Recognition of Prevotella TonB by a nanobody

The target, the energy transducer TonB from Prevotella: MEEKASFPGGSDACLKYIADNLRYPDNCINGVLTGLVIVSFTVNEDGNLSDIKVERTLDHMLDEEVIRVVKSMPKWKPAKLNGKAVKSKYTIPVNFRVSELDK

The starting nanobody: QVQLVESGGGLVQAGGSLRLSCAASGRTFGIIAAGWFRQAPGKEREFVAVVRWSGGRTDYAHSVKGRFTISRDNAKNTVYLQMNSLKPEDTAVYYCAVQALDEDFNIELYWGQGTQVTVSS

Predicted structure:
Amino acid sequence: MEEKASFPGGSDACLKYIADNLRYPDNCINGVLTGLVIVSFTVNEDGNLSDIKVERTLDHMLDEEVIRVVKSMPKWKPAKLNGKAVKSKYTIPVNFRVSELDK
Amino acid sequence: QVQLVESGGGLVQAGGSLRLSCAASGRTFGIIAAGWFRQAPGKEREFVAVVRWSGGRTDYAHSVKGRFTISRDNAKNTVYLQMNSLKPEDTAVYYCAVQALDEDFNIELYWGQGTQVTVSS
């Protein structure tokens, strides 16, 4: 793979997009929701996403929200092999934490 | 690591006003949202108001809608809560909460220490 698939602006921009667009979890403020959600999908040759699924679940409602946000993303830059766009699998860990200062 | 400094609480007569402030300092790679929550004695912490940093979208608990206004100053990393027409049932400890990306781009929730608001009848 000469070039990996990417979100416009890179992986940091991707994580920020997810964070900005999640409408869940308003309920996490009591410190109930912490942990890791891992989502995967195919980045197609045209930059559209398919086969979106949660590989590691934290909470069913959060899983559905993460999938919704991934579906809403702009077109990705596809992976390239020998200068040609190819399909590739992309995996994103989204980690939720509560600051230790709050306990 | 983000520190939150709250101010503006106190004792006020019913019908009065208070303005709470919460300044966020320290390392952040982007504030996502900031809000206010409150906890009265013997009750669970409840949502009051939130503002999304990008776009400024706001939302309020039904009990405070029309009386409270949340706002933000992006340059100062500060969120405000203007509380008008205060009622004795607004008496609580008010907590600032800030959701932000940490230096590893984890979604982290930070809490303030709380400021007491007491509304006398």

The site comprised a target helix (Asp12 to Asp20), the following loop (Leu22 to Asn30), and a strand (Ile92 to Val98) leading into Ser99. The binder's CDR3 paired with that strand through backbone hydrogen bonds. Every structure and binding verdict here was computed, not measured.

Numbering is sequential along each chain, without antibody conventions. Changed positions belong to the binder, and the residues they touch belong to the target. Each mutant was built on the running best, initially the starting nanobody, and compared with it.

Mutant 1. Gly30Tyr altered a CDR1 position with no steady target contact. The change was predicted to improve binding and was carried forward. The tyrosine lay against Leu15 and Lys16 of the target helix, probably supplying nonpolar contact that glycine could not.

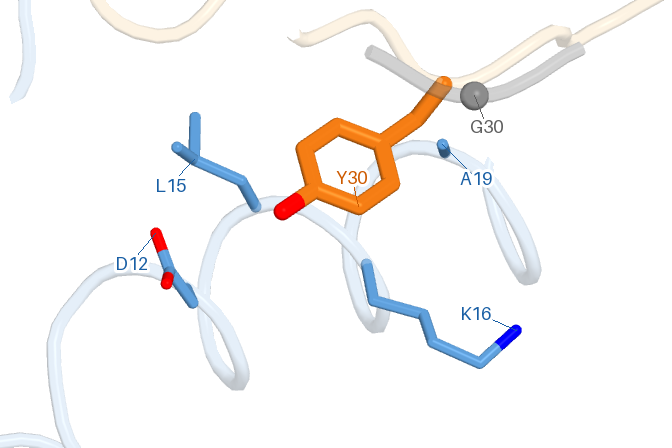
Gly30Tyr beside target Leu15 and Lys16, with the old residue gray, the new one orange and target residues blue. Here and below, any dashes link polar atoms that lie close in one sampled model; some don't hold up in repeat predictions, and the text doesn't count them.

Mutant 2. Ala33Phe + Phe105Lys replaced a CDR1 alanine touching target Pro25 and a CDR3 ring resting on Leu15, Ile18 and Ile92. The pair was expected to hurt. Phe33 reached Tyr24, and Lys105 formed a salt bridge with Asp12 but lost both isoleucines and a backbone bond to Asn95. Those losses may have outweighed the charge pair, although neither change was isolated.

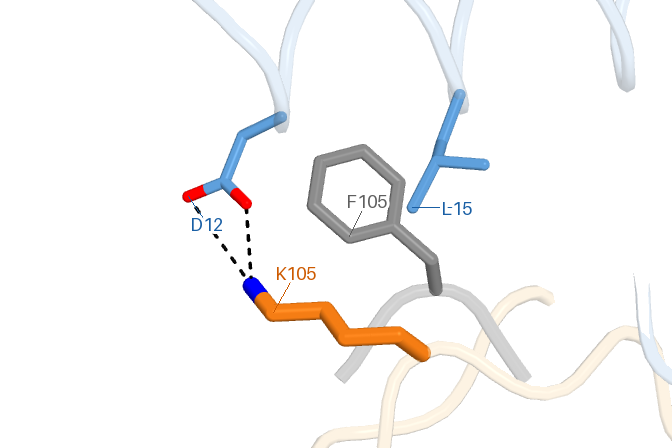
Phe105Lys near target Asp12 and Leu15, with the old binder laid onto the new pose.

Mutant 3. In Arg52Gln + Leu109Ile, the CDR2 arginine had hydrogen-bonded to the backbone of target Leu22, and the CDR3 leucine had touched Ile29 and Val98. Impaired binding was predicted. Gln52 kept the bond and met Arg23, while Ile109 retained its strand pairing but lost Val98. Branching nearer the backbone perhaps fitted less well.

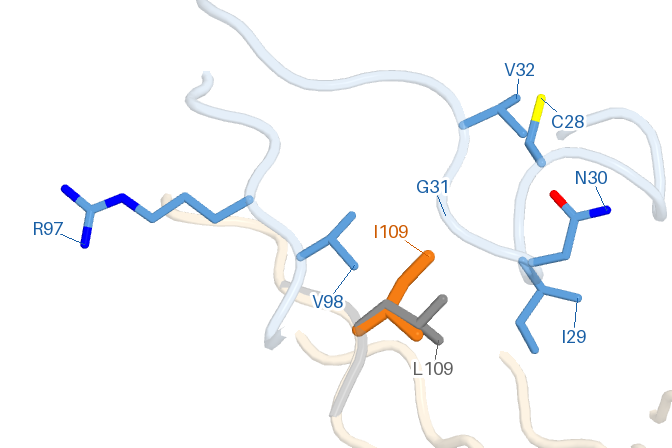
Leu109Ile among target Ile29, Arg97 and Val98.

Mutant 4. Phe105Leu + Tyr110Ile exchanged the ring on target Leu15, Ile18 and Ile92 and a CDR3 tyrosine that only grazed Ser99. Together they were expected to hurt. Leu105 touched Leu15 and Pro93 but neither isoleucine, and Ile110 remained peripheral. Leucine was plausibly too small to span the patch between helix and strand.

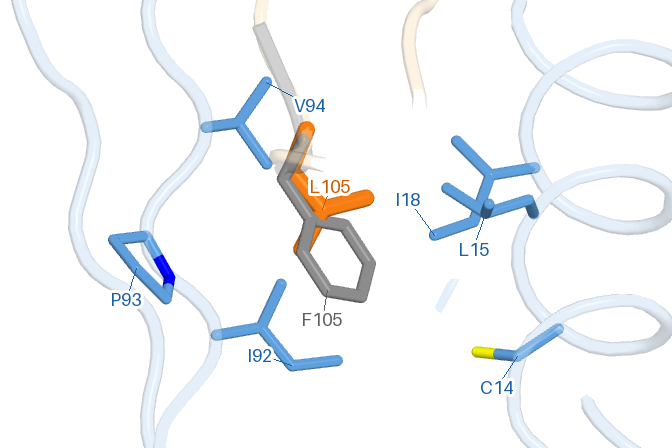
Phe105Leu with target Leu15, Ile18, Ile92 and Pro93.

Mutant 5. Tyr30His + Glu103Ala changed the ring on target Leu15 and Lys16 and a CDR3 glutamate at the fringe of Leu15. Predicted binding stayed about level, and the running best stood. His30 preserved both contacts and hydrogen-bonded to Asp12, while Ala103 made little contact, suggesting that another flat ring could serve at position 30.

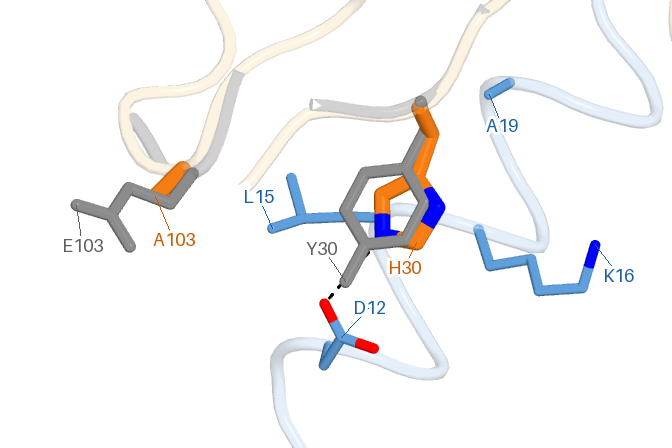
Tyr30His + Glu103Ala near target Asp12, Leu15 and Lys16.

Mutant 6. Glu103Met alone replaced the glutamate that skimmed target Leu15. It was predicted to impair binding. Methionine settled against Leu15, while binder Gln99 lost touch with target Cys28. These contacts offered no clear explanation.

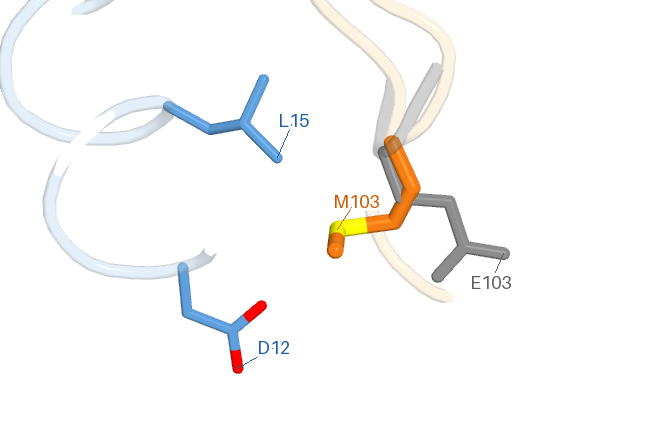
Glu103Met beside target Asp12 and Leu15.

Mutant 7. Ser54Ile changed a CDR2 serine that touched target Asp20 and hydrogen-bonded to its backbone. This was expected to hurt badly. Isoleucine still touched Asp20 but had no hydroxyl to offer, and probably crowded a polar spot with nonpolar bulk.

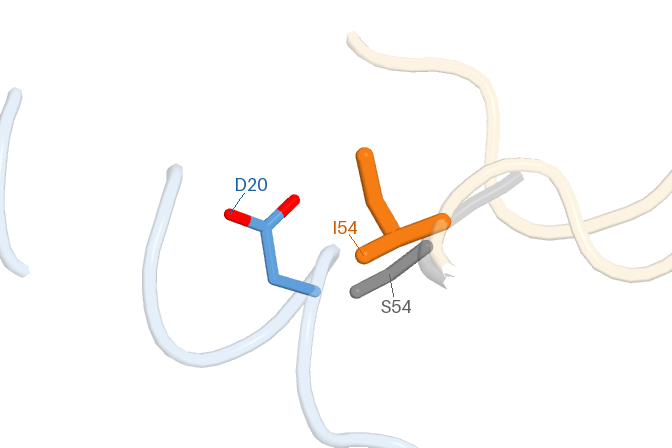
Ser54Ile next to target Asp20.

Mutant 8. Tyr30Ser exchanged the ring lying on target Leu15 and Lys16 for a small polar group. It was predicted to impair binding severely, and the complex could not be modelled reliably. Lost packing was a likely factor, though an incomplete explanation, since the original glycine had also lacked it.

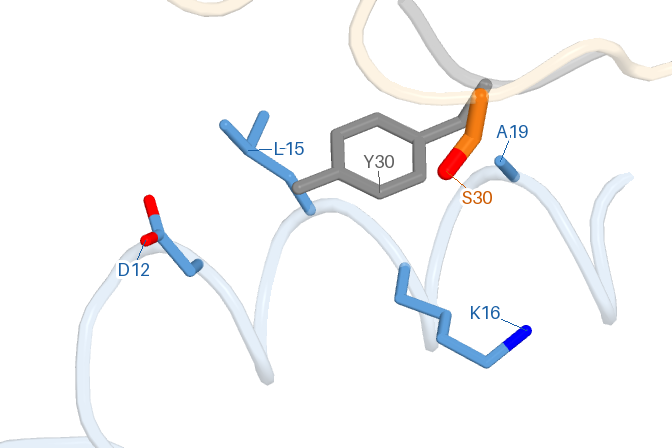
Tyr30Ser with target Asp12, Leu15, Lys16 and Ala19.

Mutant 9. Ala33Val + Asn106Phe altered the alanine on target Pro25 and a CDR3 asparagine that hydrogen-bonded to Asn95 and touched Arg97. The combination was expected to hurt greatly. Val33 still met Pro25, and Phe106 lay on Asn95 and Arg97 without the hydrogen bond. Either that loss or the added bulk could have been responsible.

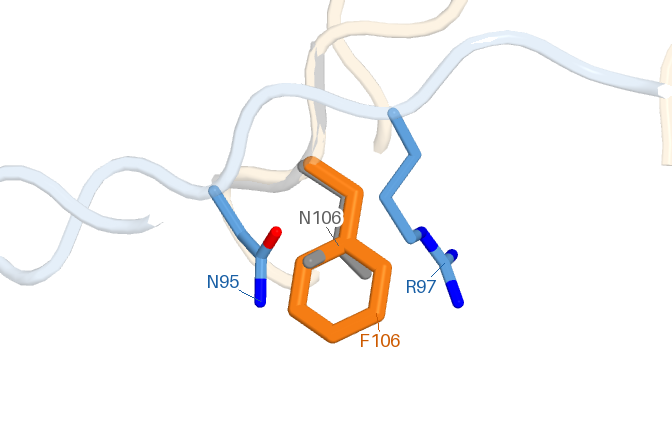
Asn106Phe beside target Asn95 and Arg97.

Mutant 10. Gln99Gly removed a CDR3 side chain resting on target Cys28. The prediction was for impaired binding. Glycine only brushed Tyr24, although binder Ile32 and Ile107 now reached that residue. The change may have left a gap or made CDR3 too flexible.

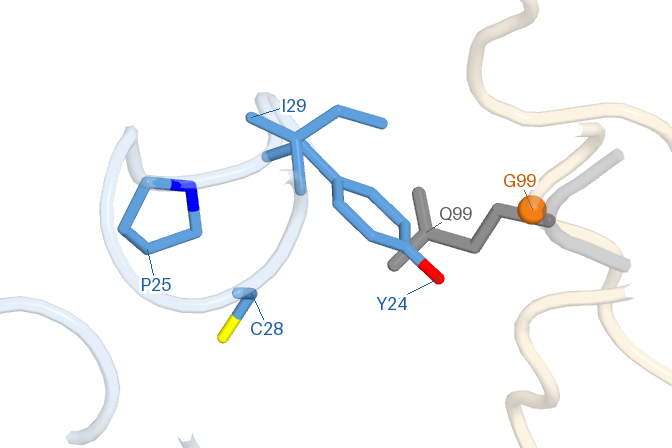
Gln99Gly near target Tyr24 and Cys28.

Mutant 11. Glu108Thr replaced a CDR3 glutamate that touched target Arg97 and Val98 and formed a salt bridge with the arginine. It was expected to help, and became the running best. Thr108 contacted Arg97, Val98 and Ser99, and binder Tyr110 also met Ser99. Threonine's preference for extended strands may have been worth more than the salt bridge.

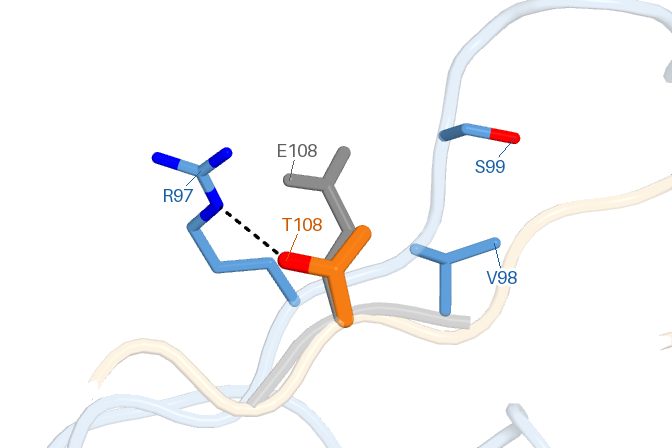
Glu108Thr alongside target Arg97, Val98 and Ser99.

Mutant 12. Ile32Glu changed a CDR1 isoleucine seated on target Ala19. Binding was predicted to be greatly impaired, and no dependable model of the complex emerged. Placing a carboxylate against a nonpolar surface would likely cost hydration without providing a partner.

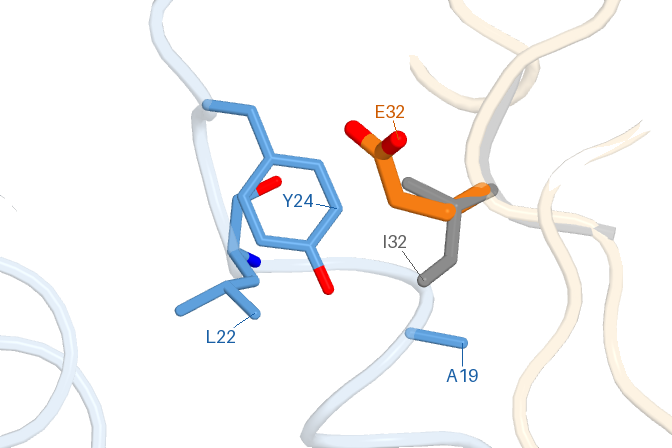
Ile32Glu near target Ala19, Leu22 and Tyr24.

Mutant 13. Asn106Gln + Ile107Val lengthened the residue bonded to target Asn95 and shortened its neighbour on Val94 and Phe96. The two were expected to hurt. Gln106 lost the hydrogen bond, and Val107 kept its backbone pairing but lost Val94. Both positions seemed sensitive to length, though their effects were not separated.

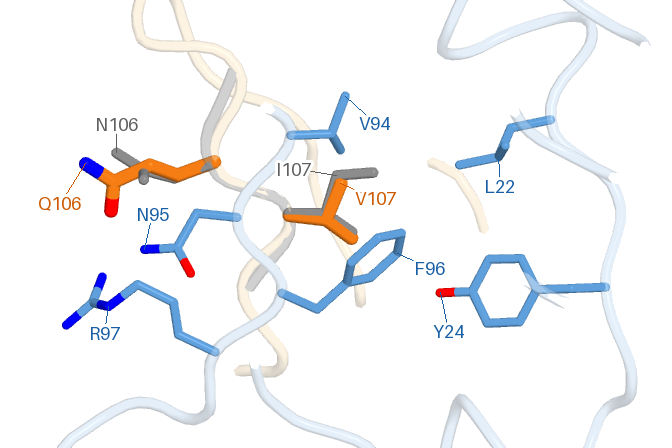
Asn106Gln + Ile107Val along target Val94, Asn95, Phe96 and Arg97.

Mutant 14. Glu103Arg reversed a charge that, in the running best, lay near target Asp12 and against Leu15. It was expected neither to help nor to hurt, and was not retained. Arginine kept Leu15 and turned an apparent repulsion into a salt bridge with Asp12. Water may have screened both interactions.

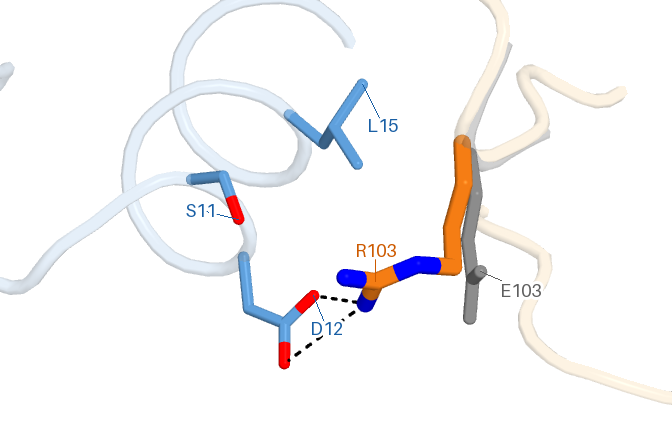
Glu103Arg near target Asp12 and Leu15.

Mutant 15. Gly55Asp + Leu101Ile changed a CDR2 glycine without steady contact and a CDR3 leucine on target Leu15, Ile18 and Ala19. The pair was predicted to improve binding, and both were carried forward. Asp55 also stayed off the target, Ile101 kept Leu15 and Ile18, and binder Phe105 gained Cys14, while binder Arg52 lost its bond to Leu22. Repacking against the helix may have helped, but neither change could be credited alone.

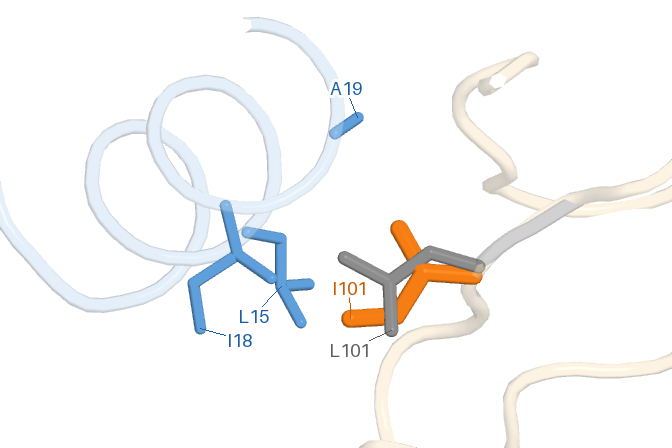
Leu101Ile against target Leu15, Ile18 and Ala19.

Mutant 16. Arg57Ser + Gln99Thr replaced a CDR2 arginine with no lasting contact and the glutamine, by then hydrogen-bonded to the backbone of target Cys28. Predicted binding hardly moved, so the running best remained. Ser57 made no steady contact and Thr99 preserved the bond, suggesting that a shorter polar side chain could suffice.

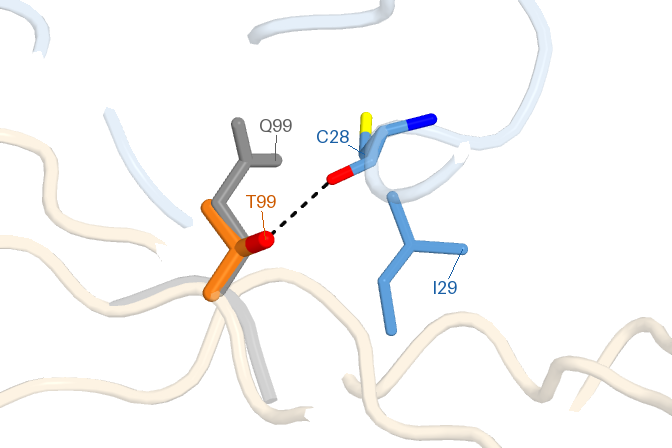
Gln99Thr beside target Cys28 and Ile29.

Mutant 17. Tyr110Asn exchanged the ring touching target Ser99 for an amide. The change was predicted to be roughly neutral and was set aside. Asn110 scarcely reached Ser99, but the backbone of binder Trp111 regained a hydrogen bond to it. The ring apparently contributed little.

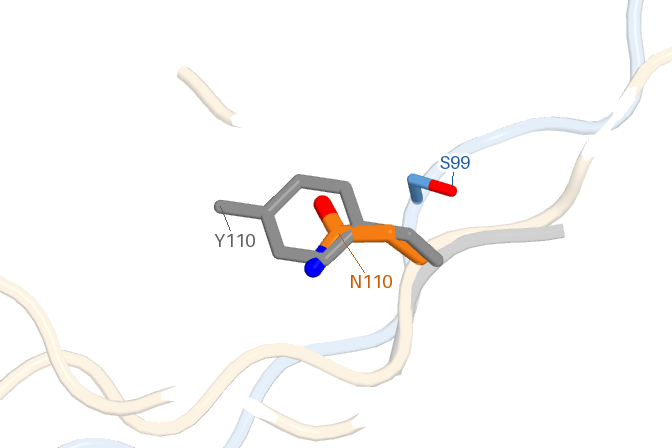
Tyr110Asn next to target Ser99.

Mutant 18. Phe29Leu + Ile107Val altered a CDR1 residue without steady contact and the isoleucine on target Val94 and Phe96. The mutant was predicted to impair binding. Leu29 stayed clear of the target, and Val107 again lost Val94. The recurrence pointed to isoleucine's extra carbon, although an indirect effect of Leu29 remained possible.

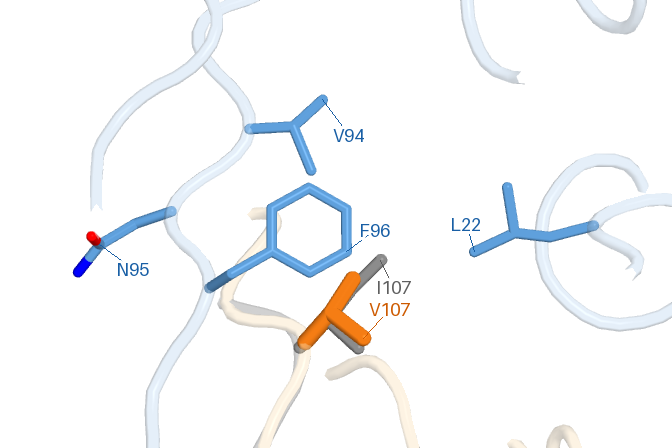
Ile107Val with target Val94, Asn95 and Phe96.

The best design overall was mutant 15, carrying Gly30Tyr + Gly55Asp + Leu101Ile + Glu108Thr. Its interface was modelled with confidence, and it was predicted to bind far better than the starting nanobody.

Its sequence: QVQLVESGGGLVQAGGSLRLSCAASGRTFYIIAAGWFRQAPGKEREFVAVVRWSDGRTDYAHSVKGRFTISRDNAKNTVYLQMNSLKPEDTAVYYCAVQAIDEDFNITLYWGQGTQVTVSS

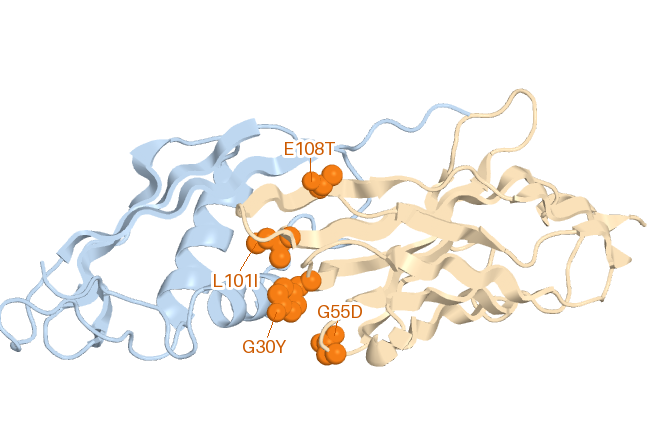
The final complex, with the target pale blue, the binder pale orange and side chains differing from the start as orange spheres.

Against this target, the predictions favored a CDR3 paired with the strand through binder positions 105, 107 and 109. The preferred side chains were Phe105 spanning target Leu15, Ile18 and Ile92, Asn106 bonded to Asn95, Ile107 on Val94 and Phe96, Thr108 along Arg97 to Ser99, and Leu109 on Ile29. Of these, only Thr108 was supported by an isolated change.

At the helix, they favored a ring at binder position 30, nonpolar side chains at 32 and 101, and a serine at 54 bonded to target Asp20. The target loop suited a polar side chain at binder position 99 that reached the backbone of Cys28.

The choices to avoid were serine at binder position 30, negative charge at 32, nonpolar bulk at 54, glycine at 99 and methionine at 103, and probably larger residues at 33 or 106 and smaller ones at 105 or 107. New salt bridges to target Asp12 brought no predicted gain, and the one from position 108 to Arg97 was dispensable.